The binder covers a mostly helical patch on a hemerythrin-like domain-containing protein from the Terrabacteria group. Two stretches of the target meet there, presenting hydrophobic side chains with a few charged ones alongside.

Target sequence: MEQATLGKALELEHRQIDGGIESYLAAADGEAADPAPLRTALAGLRRHIYLEEQFLFPPLQAAGLMGPIFVMLREHGALWRAMDAVEALPSSPLGTTAIRDACTALLALLDAHNSKEEPIIYTQADKVLDAAASAELLDFLAQGTVPDGWVCAAV

Starting binder, an 80-residue minibinder: PSRRRRRRRRRNEDREILIIIEIMIDLLEELEELIRAAAAGGGDGGAADDLFEELLEEALQILLDLLNALFRQDRRRRHQ

The two are predicted to dock like this:
């Protein structure tokens, strides 16, 4: 399957992140869940937020999409804090109610965020970013890393 | 274009309008919270409060325009 647009590539990364968190939650209650897929999903979400705030949102703001981007930035703050809450909880061979509750809350925030971002923000990205900007963003998707100590704008 | 293709296109447009309305409502709530937090902090940010007030009024007007457009579209379709 060939990726046709930048928006579709960003949506795919959303599904990969959601899937990692959902896989952790799908482990049977009371059994030790492997934390590695969750850690990978959270790291991916932090990188995804960086990518949007660094490469995607500024040209969209310059093109006039100020209100929707303001909302996305505030939601990134909430997502960042929700990830911090998950990571602050101790890992356990037996999943704990607190970790599972925090992951459930994170997924709810993600669903609300992504359901607005994908049809409104990502479709504008396909129209606004030129080929060079899109290529730079796709290169970051493939192999980019977050600078040490970076925190999203609304935290 | 066929009647089915026009109906599907209009549904997609209505769905996008509803999502934009949701985003604008979220914007209003976030701006209101920021203004409320600034007032509770006891700051003397009159210019900042005026800016946030202007942003709230603009967001409300956009929301009202979108809602009116959606209700007009829905009424016309039901009349058909």
């Amino acid at each position: 399957m060939e990726q046709a647009t930048l928006g579709k590539a960003l949506e795919l990364e959303h599904r990969q992140i959601d899937g990692g968190i959902e896989s952790y939650l799908a482990a049977a209650d009371g059994e030790a869940a492997d934390p590695a897929p969750l850690r990978t999903a959270l790291a991916g979400l932090r990188r995804h937020i960086y990518l949007e705030e660094q490469f995607l949102f500024p040209p969209l703001q310059a093109a006039g999409l100020m209100g929707p981007i303001f909302v996305m930035l505030r939601e990134h703050g909430a997502l960042w804090r929700a990830m911090d809450a998950v990571e602050a909880l101790p890992s356990s061979p037996l999943g704990t109610t607190a970790i599972r509750d925090a992951c459930t809350a994170l997924l709810a925030l993600l669903d609300a965020h992504n359901s607005k971002e994908e049809p409104i923000i990502y479709t504008q990205a396909d129209k606004v970013l030129d080929a060079a900007a899109s290529a730079e963003l796709l290169d970051f998707l493939a192999q980019g890393t977050v600078p040490d100590g970076w925190v999203c704008a609304a935290v | 274009p066929s009647r089915r293709r026009r109906r599907r296109r209009r549904r997609n447009e209505d769905r996008e309008i509803l999502i934009i309305i949701e985003i604008m409502i979220d914007l209003l709530e976030e701006l209101e919270e920021l203004i409320r937090a600034a007032a509770a902090g006891g700051g003397d940010g009159g210019a900042a409060d005026d800016l946030f007030e202007e942003l709230l009024e603009e967001a409300l007007q956009i929301l009202l325009d979108l809602l009116n457009a959606l209700f007009r579209q829905d009424r016309r379709r039901r009349h058909q």

All structures and binding outcomes here are computed predictions, with no experiment behind them. Each candidate is built from and compared with the reference, the best design so far. Swaps are always in the binder.

## Leucine 34

What does Leu34Ala do to binding? It is predicted to impair it severely. Leu34, in the binder's first helix, rests against the target's Phe70, and with alanine the model finds no convincing placement for the binder. The small side chain may give up hydrophobic cover or support for the helix itself.

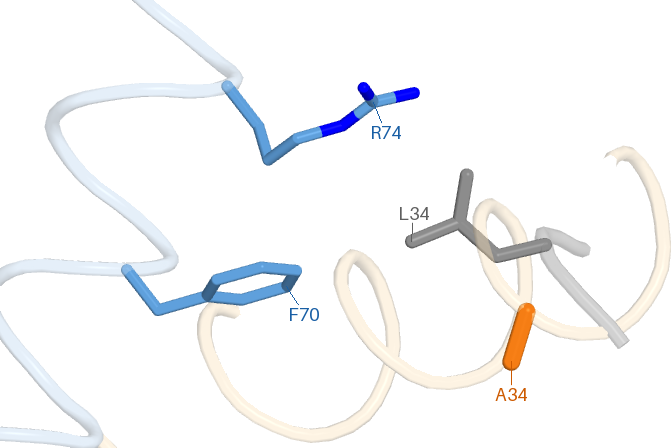
Leu34Ala, laid onto the earlier design's pose near target Phe70 and Arg74, with the old side chain gray, the new one orange and target residues blue. The close-ups each come from a single predicted structure, whose polar contacts are dashed; the description keeps to bonds found in a majority of the models.

## Isoleucine 19

Does Ile19Ser increase binding, decrease it or leave it unchanged? Predicted binding decreases sharply. Ile19, in the first helix, nestles against the target's Lys116, Pro119 and Ile120. Serine leaves the complex uncertain, probably because it is too small and polar to fill that space.

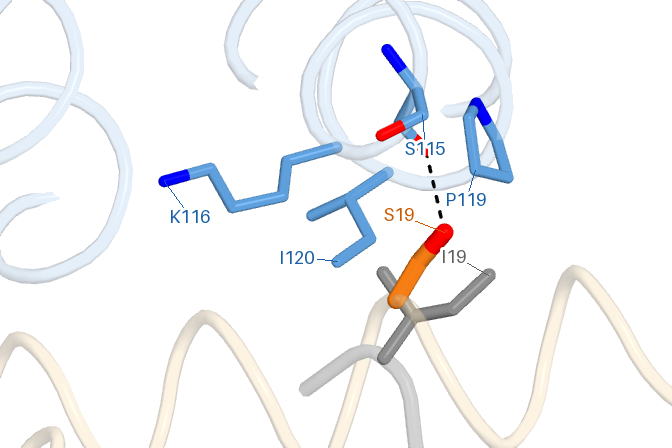
Ile19Ser beside target Ser115, Lys116, Pro119 and Ile120.

## Glutamine 61

Would skipping Gln61Asn mean missing a better binder? No, it is predicted to bind about the same. Neither amide makes lasting contact with the target from this spot in the second helix, and the starting design remains the reference.

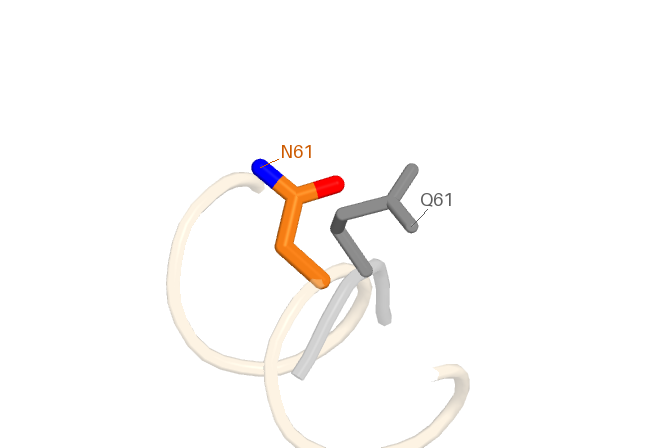
Gln61Asn, with no target residue close enough to draw.

## Leucine 27

How does Leu27Val affect binding? It impairs predicted binding. Leu27 reaches from the first helix to the target's Gly67, Phe70 and Val71, while the valine version has no reliable docked position. Valine is hydrophobic too, but its shorter reach and poorer fit to helices may count against it.

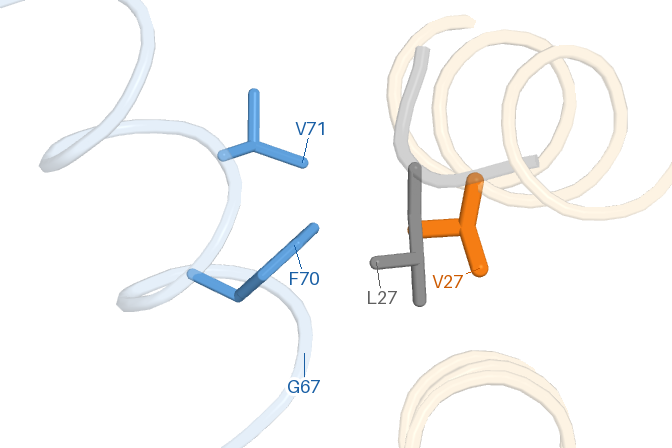
Leu27Val beside target Gly67, Phe70 and Val71.

## Leucine 31

Is binding higher, lower or unchanged with Leu31Asn? Much lower, the model predicts, with no dependable binding arrangement. Leu31, in the first helix, only grazes the target's Phe70, so that contact hardly explains the loss. A polar asparagine may disturb the binder's own packing.

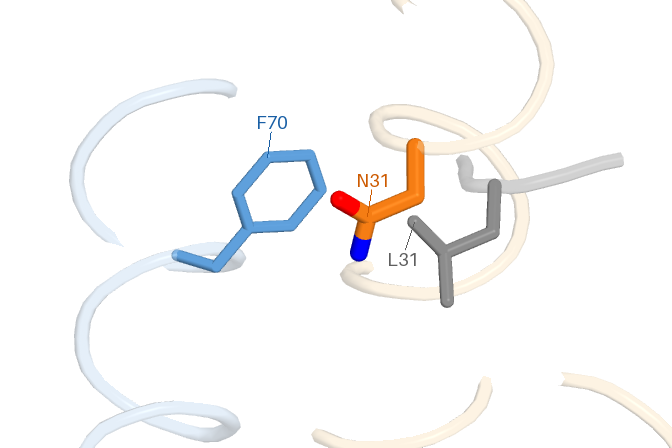
Leu31Asn, laid onto the earlier design's pose near target Phe70.

## Glutamate 30

Would dropping Glu30Asp cost us a better binder? Yes, keep it, since it is predicted to bind better. Both acids lie against the target's Arg74 and form a salt bridge with it. With aspartate, the binder's Glu33 also pairs with that arginine, so the shorter side chain may let two acids on the first helix share it. This becomes the reference.

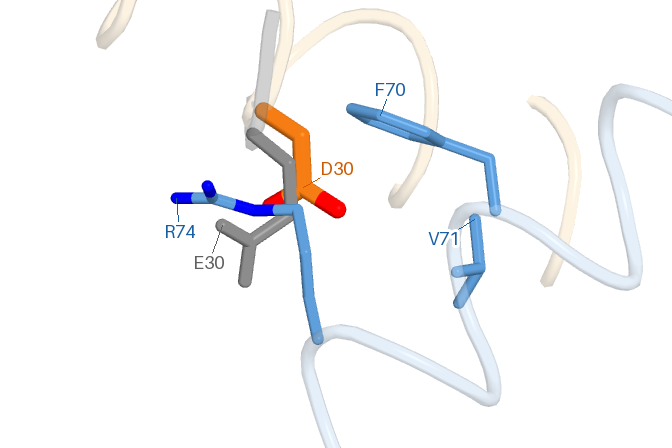
Glu30Asp beside target Phe70, Val71 and Arg74.

## Positions 18, 23, 30 and 64

What do Leu18Ala, Ile23Phe, Asp30Tyr and Leu64Gln do together? They greatly impair predicted binding, and the model cannot settle on a complex. In the reference, Ile23 sits among the target's Pro68, Val71, Lys116 and Ile120, and Asp30 pairs with its Arg74. Leu18 and Leu64 have no persistent target contacts. Crowding and lost charge pairing are both plausible, but this candidate cannot separate them.

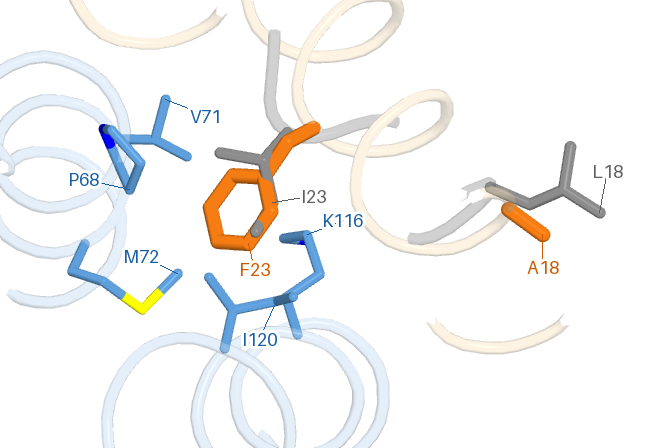
Ile23Phe and Leu18Ala, with target Pro68, Val71, Met72, Lys116 and Ile120.

## Positions 16, 22, 27 and 62

Do Glu16Tyr, Glu22His, Leu27Trp and Ile62Thr raise binding, lower it or leave it alone? They lower predicted binding drastically, leaving the binder's placement unresolved. Before the swaps, Glu22 leans on the target's Lys116, while Glu16 and Ile62 merely brush its Ile120 and Pro68, respectively. Tryptophan may be too large for Leu27's seat, though no swap is tested alone here.

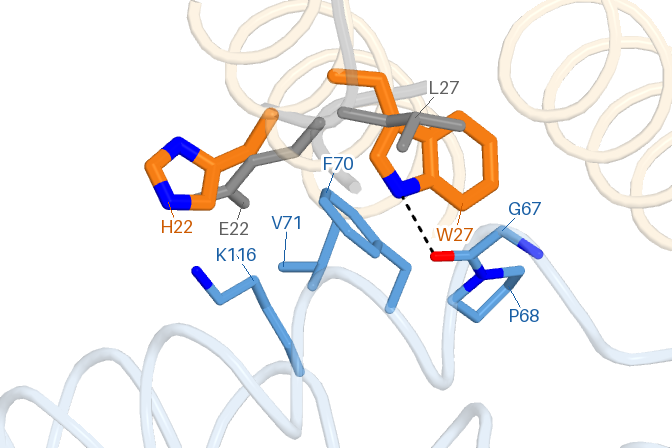
Leu27Trp and Glu22His, with target Gly67, Pro68, Phe70, Val71 and Lys116.

## Aspartate 30

Would leaving out Asp30Tyr alone mean missing a better binder? No, drop it, as predicted binding declines. Tyrosine lies against the target's Phe70 and Arg74 but cannot form a salt bridge, and the binder's Leu34 loses touch with Phe70. In this sequence, the ring apparently fails to repay those losses.

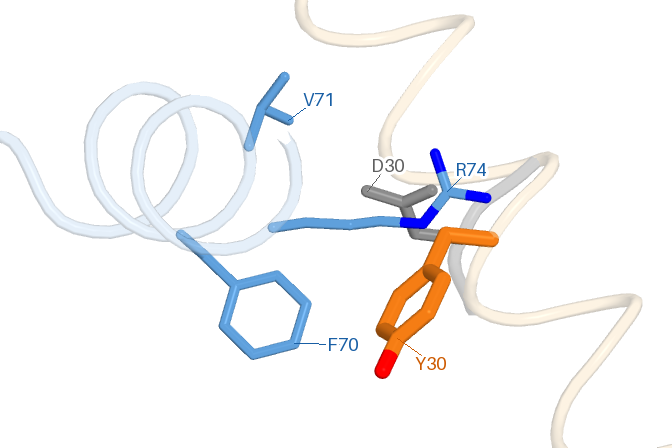
Asp30Tyr beside target Phe70, Val71 and Arg74.

## Positions 22, 30, 33 and 62

What happens to binding with Glu22Leu, Asp30Ser, Glu33Ala and Ile62Leu? It is heavily impaired in the prediction, with no trustworthy complex. The set removes both acids that pair with the target's Arg74, and also alters the residues touching its Lys116 and skimming its Pro68. Leaving the arginine with only small, neutral neighbours could contribute, but the blame cannot be divided.

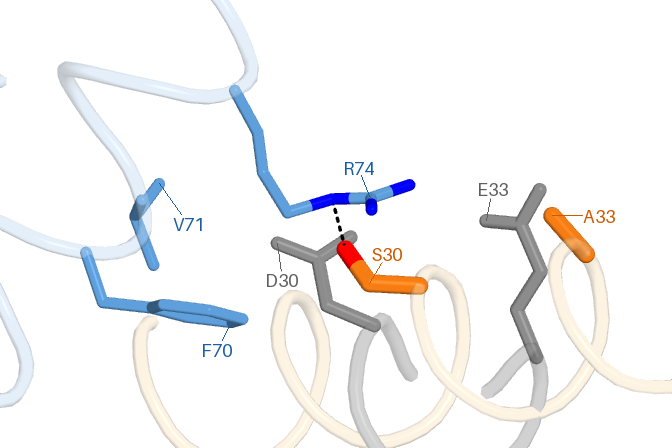
Asp30Ser and Glu33Ala, with target Phe70, Val71 and Arg74.

## Aspartate 65

Does Asp65Leu move binding up, down or not at all? Predicted binding is essentially unchanged. This second-helix position holds no steady contact with the target as either an acid or a hydrophobe. The reference still carries only Glu30Asp.

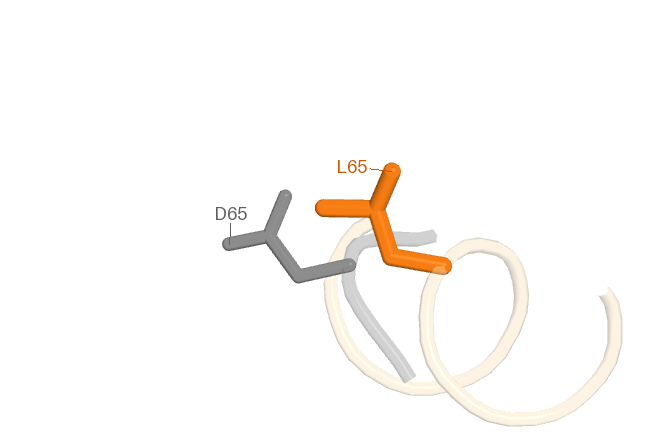
Asp65Leu, with no target residue close enough to draw.

## Isoleucine 23

Would passing over Ile23Phe alone lose a better binder? No, predicted binding falls steeply, and the docking becomes uncertain. Ile23 spans both stretches of the target, touching Pro68 and Val71 on one side and Lys116 and Ile120 on the other. A rigid ring probably does not fit between them. This swap could by itself account for the poor showing of the earlier set containing it.

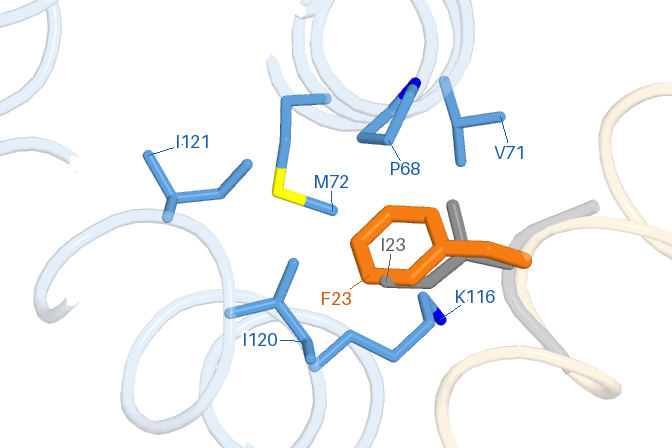
Ile23Phe beside target Pro68, Val71, Met72, Lys116, Ile120 and Ile121.

## Positions 24, 26, 30 and 58

How do Met24Gln, Asp26Glu, Asp30Gln and Glu58Asp affect binding? They impair predicted binding badly, and no clear complex emerges. In the reference, Met24 contacts the target's Pro68, and Asp26 and Asp30 form salt bridges with its Lys116 and Arg74. Glu58, in the second helix, hydrogen-bonds to the backbone of the target's Met66 and Gly67. Such bonds depend on reach, so even swaps that keep the charge might contribute.

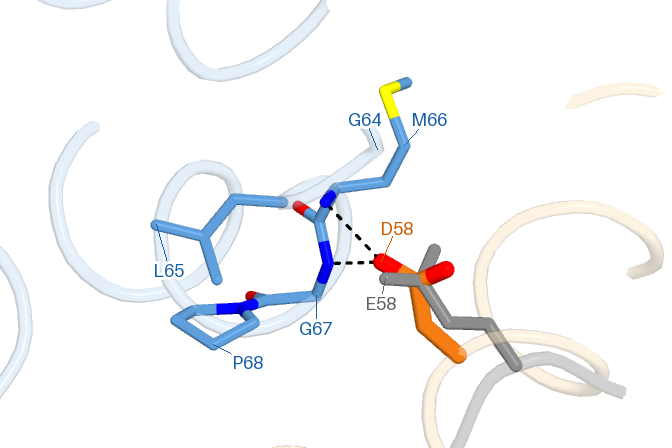
Glu58Asp beside target Gly64, Leu65, Met66, Gly67 and Pro68.

## Positions 20, 26, 51 and 58

Is binding increased, decreased or unchanged by Ile20Tyr, Asp26Trp, Leu51Ser and Glu58Gln? It is predicted to decrease greatly, with the binder's position left in doubt. Ile20 originally touches the target's Ile120, and Leu51 just reaches its Phe70. Tryptophan cannot keep Asp26's salt bridge to Lys116, and glutamine alters Glu58's hydrogen-bonding group. Any of these changes could be involved.

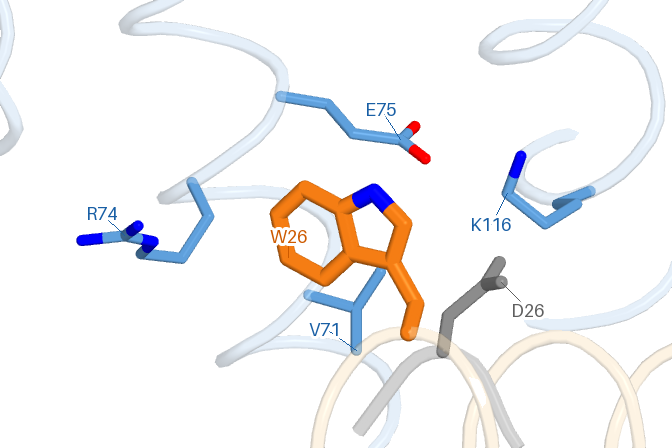
Asp26Trp beside target Val71, Arg74, Glu75 and Lys116.

## Isoleucine 20

Would discarding Ile20Tyr alone mean missing a better binder? Yes, keep it, because predicted binding improves. From the first helix, tyrosine retains the contact with the target's Ile120 and extends to its Pro68, a good partner for an aromatic ring. The binder's Phe52 also meets the target's Phe70. The previous set's decline therefore probably involves its other swaps. The reference now carries Tyr20 and Asp30.

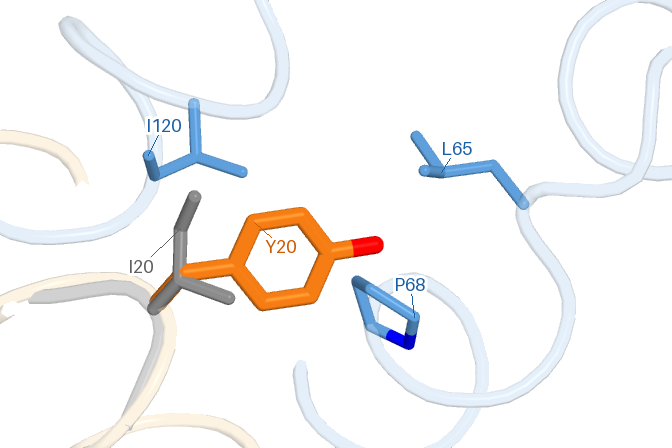
Ile20Tyr beside target Leu65, Pro68 and Ile120.

## Positions 22, 30, 62 and 65

What do Glu22Arg, Asp30Tyr, Ile62Thr and Asp65Leu do to binding? They enhance it in the prediction, and all four are carried forward. Arg22 still lies against the target's Lys116, and Tyr30 against its Arg74, without the salt bridge. Positions 62 and 65 have no steady target contact before or after.

The binder's Glu58 gains a hydrogen bond to the backbone of target Gly67, while Leu31 and Leu34 lose contact with Phe70, and Leu34 with Arg74 as well. These shifts do not clearly explain the gain, and no single swap earns the credit. Asp30Tyr was unfavorable alone on an earlier reference, so its effect may depend on the surrounding sequence.

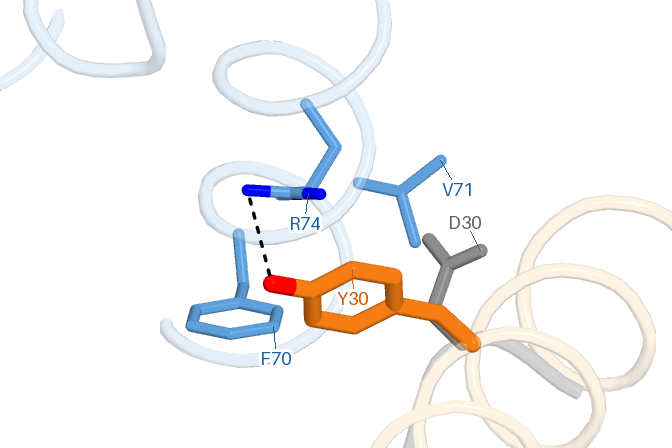
Asp30Tyr beside target Phe70, Val71 and Arg74.

## What this target wants

That last candidate is the best overall, with a confidently modelled interface and far better predicted binding than the start. Its net changes are Ile20Tyr, Glu22Arg, Glu30Tyr, Ile62Thr and Asp65Leu.

Final binder: PSRRRRRRRRRNEDREILIYIRIMIDLLEYLEELIRAAAAGGGDGGAADDLFEELLEEALQTLLLLLNALFRQDRRRRHQ

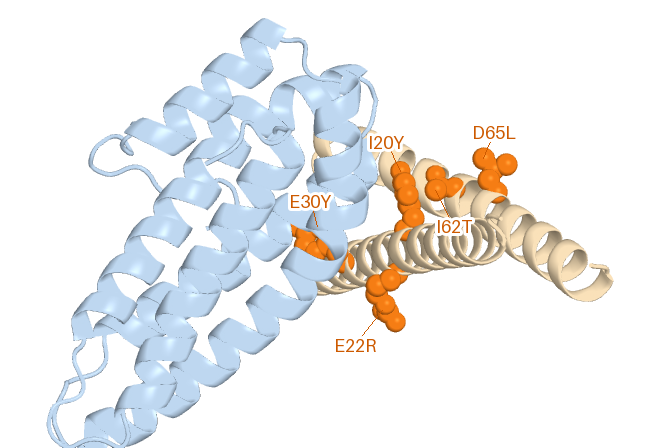
The whole final complex, with the target pale blue, the binder pale orange and side chains that differ from the start as orange spheres.

The predictions favor a hydrophobic face on the binder's first helix, with isoleucine at 19 and 23, leucine at 27, and tyrosine at 20 spanning the target's Pro68 and Ile120. The best design also keeps Met24 against Pro68 and pairs Asp26 with Lys116, despite the like charge of the target's nearby Glu75. From the second helix, Leu55 covers the target's Met66 and Phe70, and Glu58 bonds to the backbone at Gly67.

Position 30 faces the target's Arg74. Aspartate is favored there as a single swap, and tyrosine only as part of the final combination. Positions 61 and 65 tolerate the swaps tried.

The predictions argue against serine at 19, phenylalanine at 23 and valine at 27. They also disfavor asparagine at 31 and alanine at 34, even though neither leucine holds a steady target contact in the final model.